# Mutating a minibinder against a Nitrosomonas adhesin-like protein

The target is a surface-adhesin protein E-like domain-containing protein from Nitrosomonas, possibly just one domain of it. The binder is a 72-residue minibinder.

Target sequence: MRGILLASIIALATNAVMADWSLVDESADGSAIIYSDFDTVQIAGNKIKMWSLGDFRTVKETNGVKFLSSKYQKEYDCKLGQVRMLAFILFSSNMGKGQVVYSDNQPDKWAPVAAGTVGETLWRLACEKNISKD

Starting binder: MMTIREIYERFRQNGPDMSALSPENREAFEEFLEAVRAKGPQEALQERGILSGEEEPTPEDRRLLILLQGVP

All structures and binding effects here come from computation, not measurement.

The site consists largely of target strands, with hydrophobic M85, F88 and Y102 alongside charged K74 and D104. The starting binder lays its fourth helix and tail across these strands, while the loop after its first helix reaches target K74, V118 and G119. Each candidate is compared with the parent sequence, the best design up to that point.

## Q to I at position 69, G to M at position 70

What do two hydrophobic mutations in the fourth helix do? Together they are predicted to be harmful. Binder I69 reaches beyond target T62 to K60, E61 and F67, while M70 trades glycine's backbone hydrogen bond to target S70 for broad side-chain contact. The binder shifts and its loop loses target K74, suggesting that the added bulk displaces it.

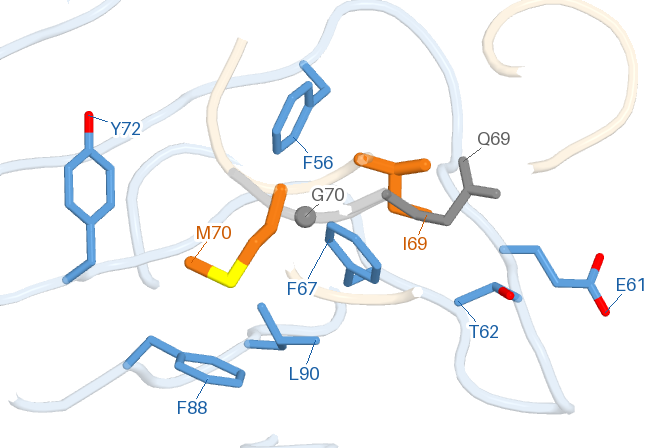
Q to I at position 69 and G to M at position 70 near target T62, F67 and F88, with old side chains gray, new ones orange and target residues blue. Throughout, dashed lines are the polar contacts of just the one model drawn; a bond that most other predictions lack is treated as absent in the text.

## G to P at position 53, Q to M at position 69

How does a loop proline fare with a helix methionine? The modelled interface improves, and both join the parent sequence. Binder position 53 still has no lasting target contact, and M69 rests against target T62 as glutamine did. Binder S19 and R63 gain hydrogen bonds to target T117 and Q106, respectively. Proline may stiffen its loop, but neither mutation can be credited alone.

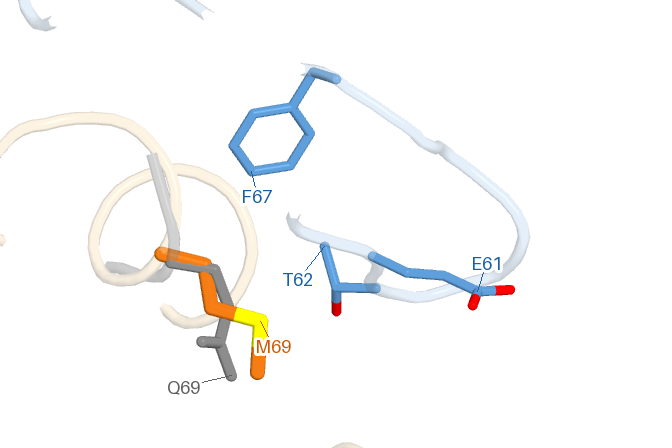
Q to M at position 69, beside target E61, T62 and F67.

## L to M at position 21

Can methionine stand in for this loop leucine? Predicted affinity is much lower. Both residues only graze target T117, and binder I66 loses contact with target F88. These small changes do not explain so large a drop.

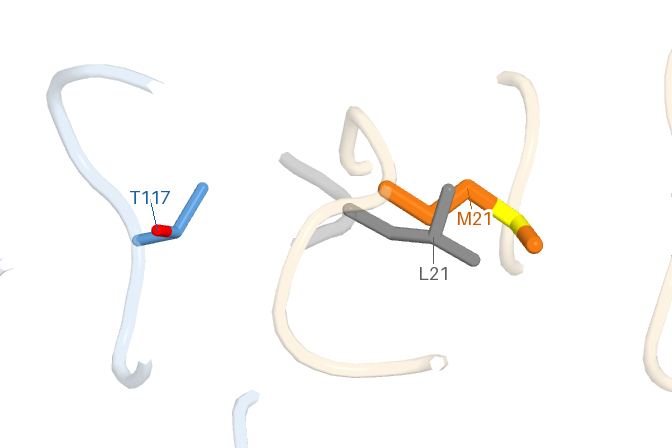
L to M at position 21, beside target T117.

## P to Y at position 16

What happens with an aromatic ring in the first loop? The mutation is predicted to be deleterious. Proline only skims target D108, whereas tyrosine settles against target M85. However, binder D17 and S19 lose their bonds to target K74, so proline may shape the loop for its neighbours.

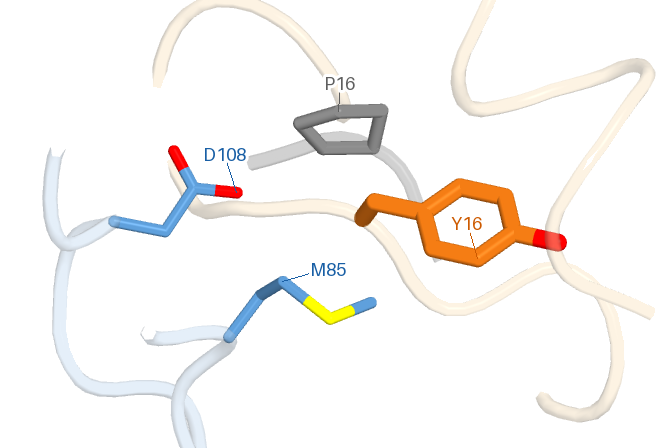
P to Y at position 16, with target M85 and D108.

## L to V at position 67

Does a shorter side chain suit the fourth helix here? It is expected to enhance affinity, and V67 is carried forward. Leucine contacts target F88, while valine meets both M85 and F88. Its compact shape probably fits this hydrophobic patch more closely.

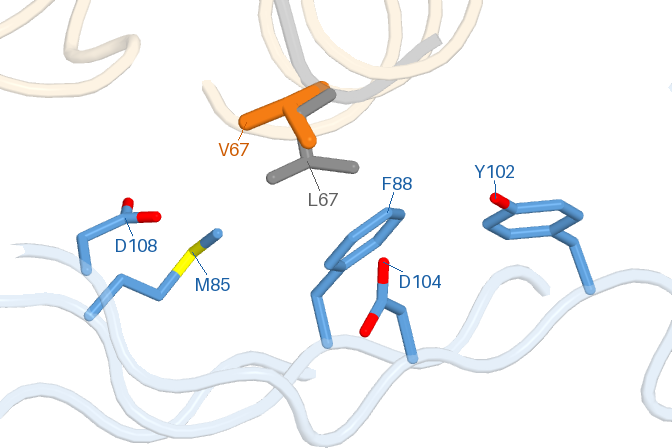
L to V at position 67, with target M85, F88 and Y102.

## P to K at position 16, M to F at position 69

What comes of pairing lysine with phenylalanine? The modelled interface deteriorates sharply. Neither keeps a stable target contact, whereas binder M69 leaned on target T62. The binder moves and loses its bonds to target K74, echoing the earlier replacement of P16, though either mutation could be responsible.

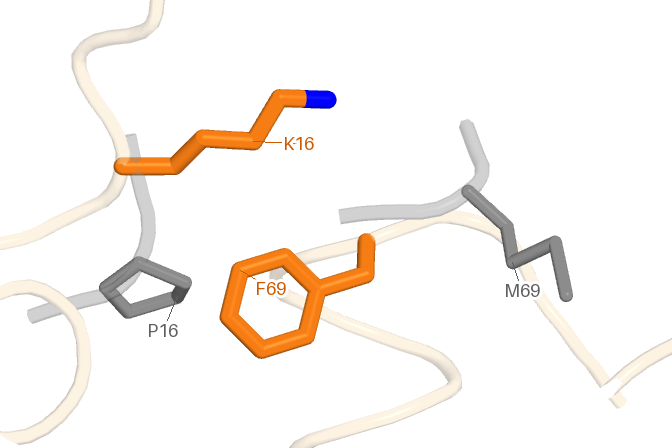
P to K at position 16 and M to F at position 69, with the old binder overlaid on the new pose.

## G to A at position 15

Does one extra methyl group matter in the first loop? It is predicted to be very harmful. Glycine brushes target D108, and alanine makes similarly faint contact with K109 and A111. Yet binder N14 leaves target A111, and the bonds to target K74 break. The loop may need a backbone shape that glycine adopts more easily.

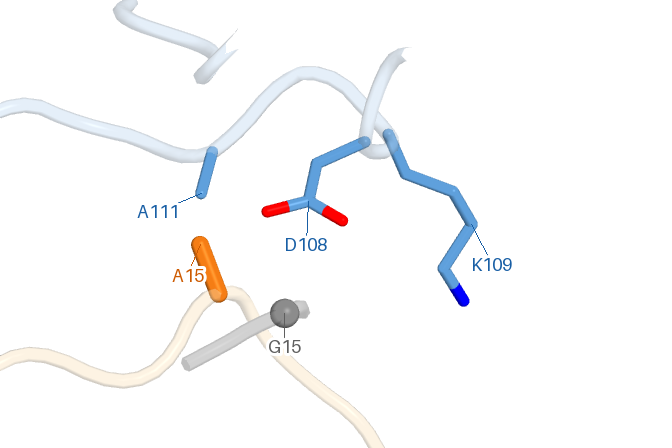
G to A at position 15, near target D108, K109 and A111.

## L to P at position 21

How does the loop respond to proline here? The mutation is expected to reduce affinity greatly. Leucine's faint contact with target T117 disappears, and binder S19 loses target K74 and V118. Since methionine also fares badly, leucine may have a structural role within the binder.

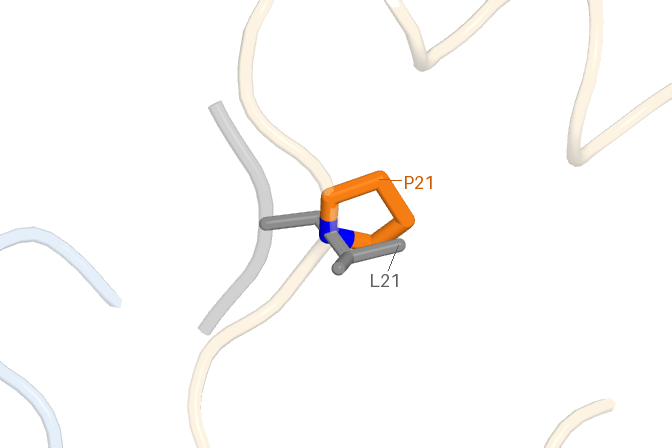
L to P at position 21, with the old binder superimposed on the new pose.

## V to M at position 71

What does a longer side chain do in the tail? It is predicted to be neutral, and the parent sequence stays. Methionine keeps valine's contacts with target M85 and F88 but not Y72, while binder V67 loses target M85. The extra length seems only to redistribute the packing.

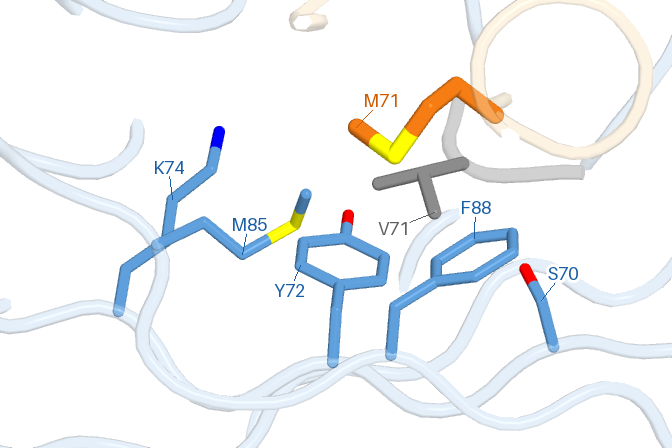
V to M at position 71, with target Y72, M85 and F88.

## E to Q at position 30, M to K at position 69

What if the binder loses a negative charge and gains a positive one? Predicted affinity is far lower. Binder Q30 removes a like-charge pairing with target D29, and K69 touches target F67 as well as T62. Binder V67 and P72, however, lose target M85 and Y72, respectively. That lost packing may outweigh any charge relief, but the mutations' effects cannot be separated.

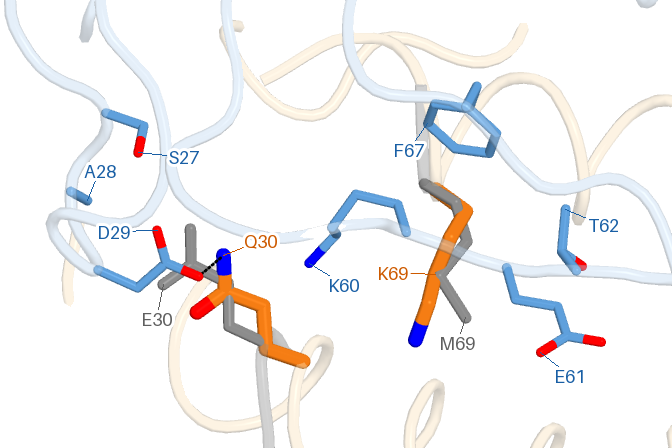
E to Q at position 30 and M to K at position 69, with target D29, K60, T62 and F67.

## R to A at position 63

What follows from trimming this helix arginine? The mutation is predicted to be strongly deleterious. Arginine forms salt bridges with target D104 and D108 and a hydrogen bond to the Q106 backbone. Alanine loses these and sits by target N63, F88 and Y102 in a different binding arrangement. The salt bridges probably help position the helix.

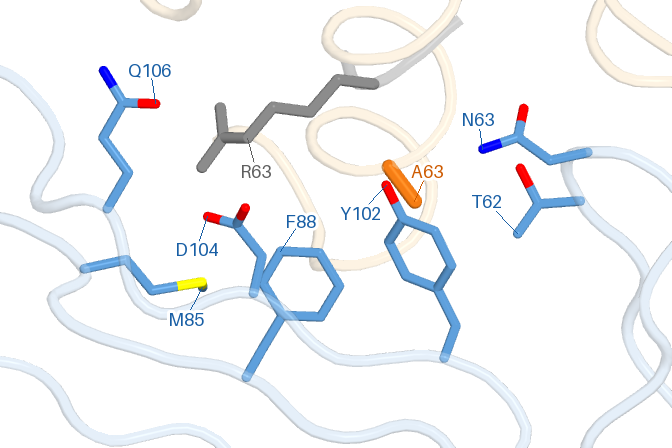
R to A at position 63, with target N63, F88, Y102 and D104.

## R to D at position 37

How does a charge reversal in the second helix play out? The modelled interface deteriorates. Either residue makes only glancing contact with target E61, but binder E34 now approaches target D29, and binder V71 loses target M85. Repulsion between acidic groups may contribute.

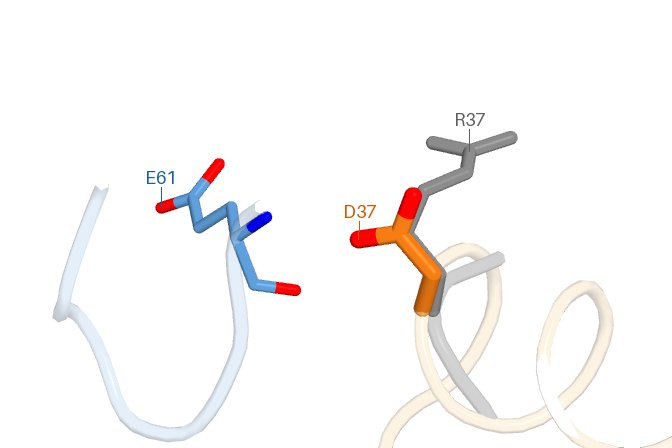
R to D at position 37, beside target E61.

## S to V at position 19, M to Y at position 69

What do valine in the loop and tyrosine in the helix change? The pair is predicted to be harmless, with no clear gain, and is not kept. Binder V19 loses serine's hydrogen bond to target K74 but retains the backbone bonds to T117 and G119. Binder Y69 still meets target T62. The loop's backbone bonds may matter more than the serine hydroxyl, although new contacts elsewhere could compensate.

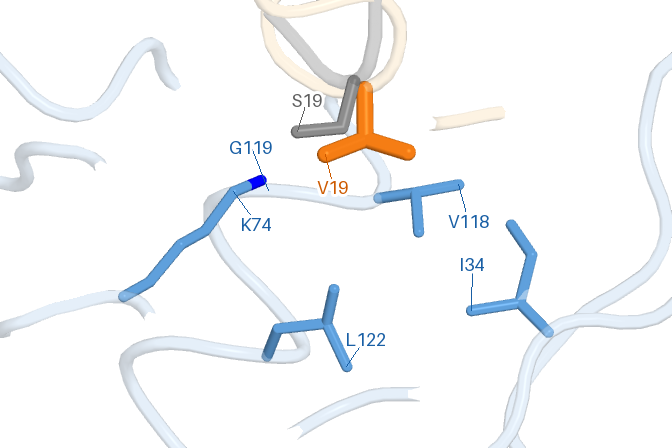
S to V at position 19, with target K74, V118 and G119.

## V to D at position 71

How does an acidic residue fare in the tail? It is predicted to be beneficial, and D71 enters the parent sequence. Valine lies against target Y72, M85 and F88, which aspartate hardly reaches. The contacts do not explain the gain, though a charged side chain may be comfortable facing water here.

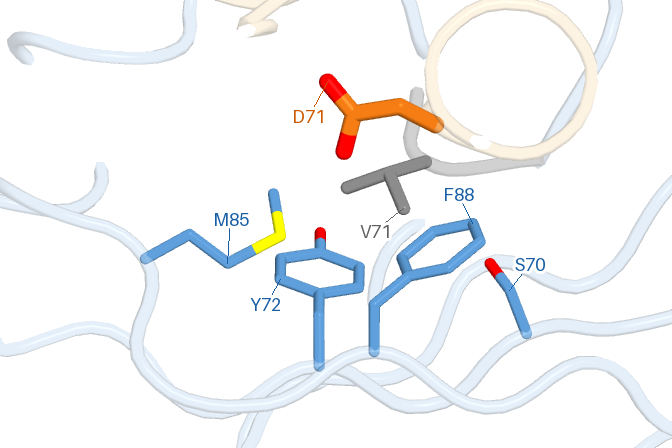
V to D at position 71, near target Y72, M85 and F88.

## P to E at position 72

Can the terminal residue be acidic too? This is expected to reduce affinity substantially. Proline nestles against target I34, G54 and Y72, whereas glutamate finds no stable partner and the binder docks differently. The nonpolar ring appears to anchor the tail.

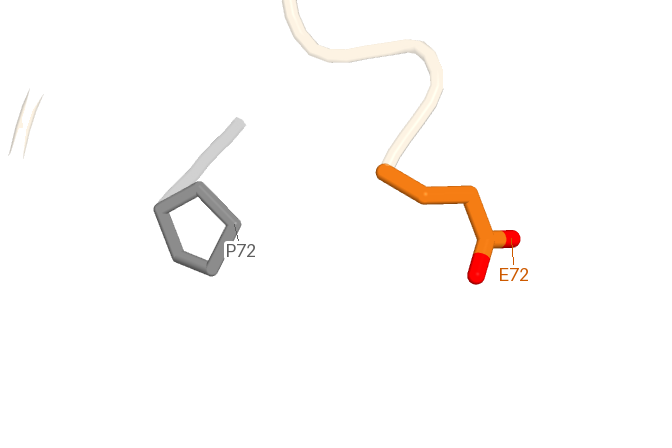
P to E at position 72, with the old binder overlaid on the new pose.

## A to R at position 20

What does a long, positive side chain do in the first loop? The modelled interface deteriorates markedly. Alanine sits at the fringe of target A114 and T117, while arginine makes no lasting contact and the binder adopts another pose. Its size or charge may be hard to accommodate.

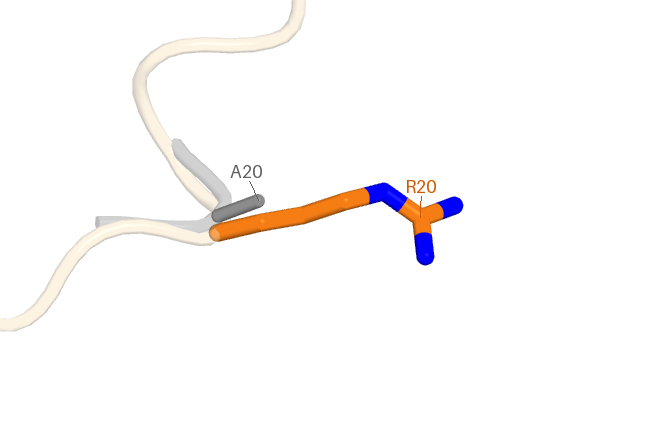
A to R at position 20, with the old binder superimposed on the new pose.

## N to L at position 14, A to D at position 20

How do leucine in the first helix and aspartate in the loop combine? They are predicted to be highly deleterious. The binder relocates: position 14 exchanges target A111 for a light touch on T117, and binder D20 holds no contact. This fits a preference for a small, uncharged residue at position 20, without isolating it.

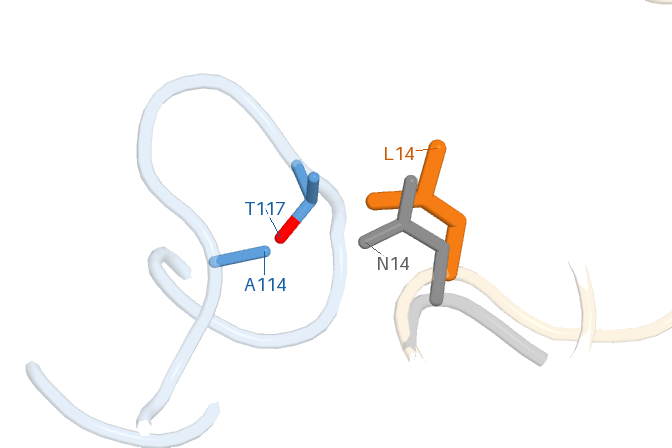
N to L at position 14 near target A114 and T117, with the old binder overlaid on the new pose.

## R to H at position 26, R to Y at position 63

What happens when two arginines become rings? Predicted affinity is about the same, so the parent sequence stays. Binder R26 gives up a salt bridge to target D29, and R63 those to target D104 and D108. In a different pose, binder H26 has no steady partner, but Y63 hydrogen-bonds to target S70 and contacts Y72, M85 and F88. This alternative fit may offset the losses.

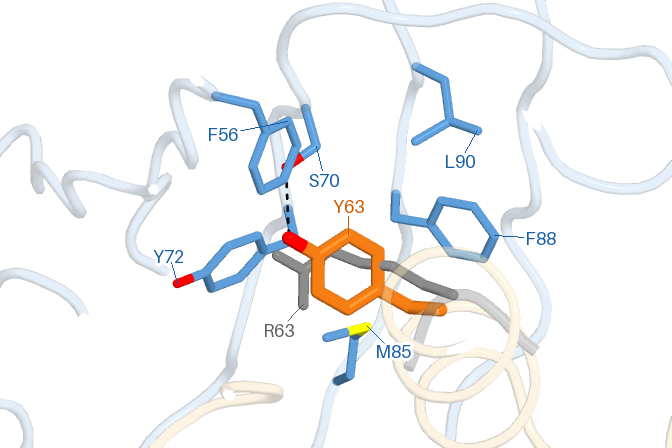
R to Y at position 63 near target S70, Y72, M85 and F88, with the old binder overlaid on the new pose.

## What this target wants from a binder

The best design carries G to P at position 53, L to V at position 67, Q to M at position 69 and V to D at position 71. Its predicted affinity is far higher than the starting binder's, and its interface is modelled with confidence.

Final binder: MMTIREIYERFRQNGPDMSALSPENREAFEEFLEAVRAKGPQEALQERGILSPEEEPTPEDRRLLIVLMGDP

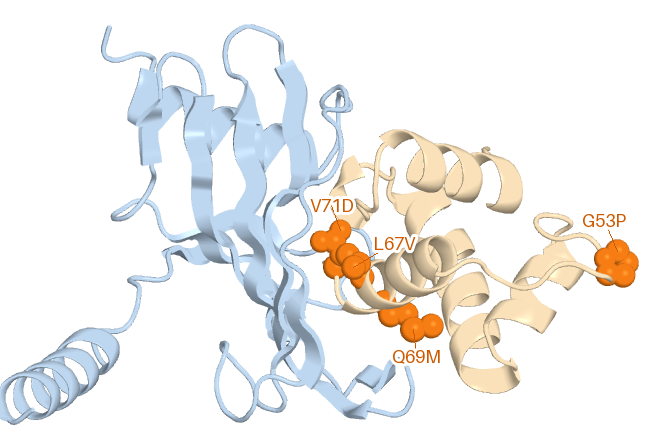
The final complex, with the target pale blue, the binder pale orange and the mutated side chains as orange spheres.

The predictions favor keeping two binder regions engaged together. In the first loop, acidic D17 pairs with target K74, and the backbone at position 19 bonds to target T117 and G119. Binder G15, P16, A20 and L21 are best left alone: they make little contact, yet every replacement tried is predicted to be harmful.

In the fourth helix and tail, the predictions favor hydrophobic I66 against target Y102, compact V67 against target M85 and F88, and P72 against target I34, G54 and Y72. Aspartate is preferred at binder position 71, for reasons the contacts leave open. This pose also calls for positive R63 facing target D104 and D108, although the candidate with H26 and Y63 does about as well in another pose. Binder P53, M69 and G70 are sensible to keep, but were only varied in paired mutations.

The changes to avoid are those that pull the loop off target K74, put charge at binder positions 20 or 72, or bring more acidic groups near target D29 and E61. In these models, a new contact is often not worth the established ones it displaces.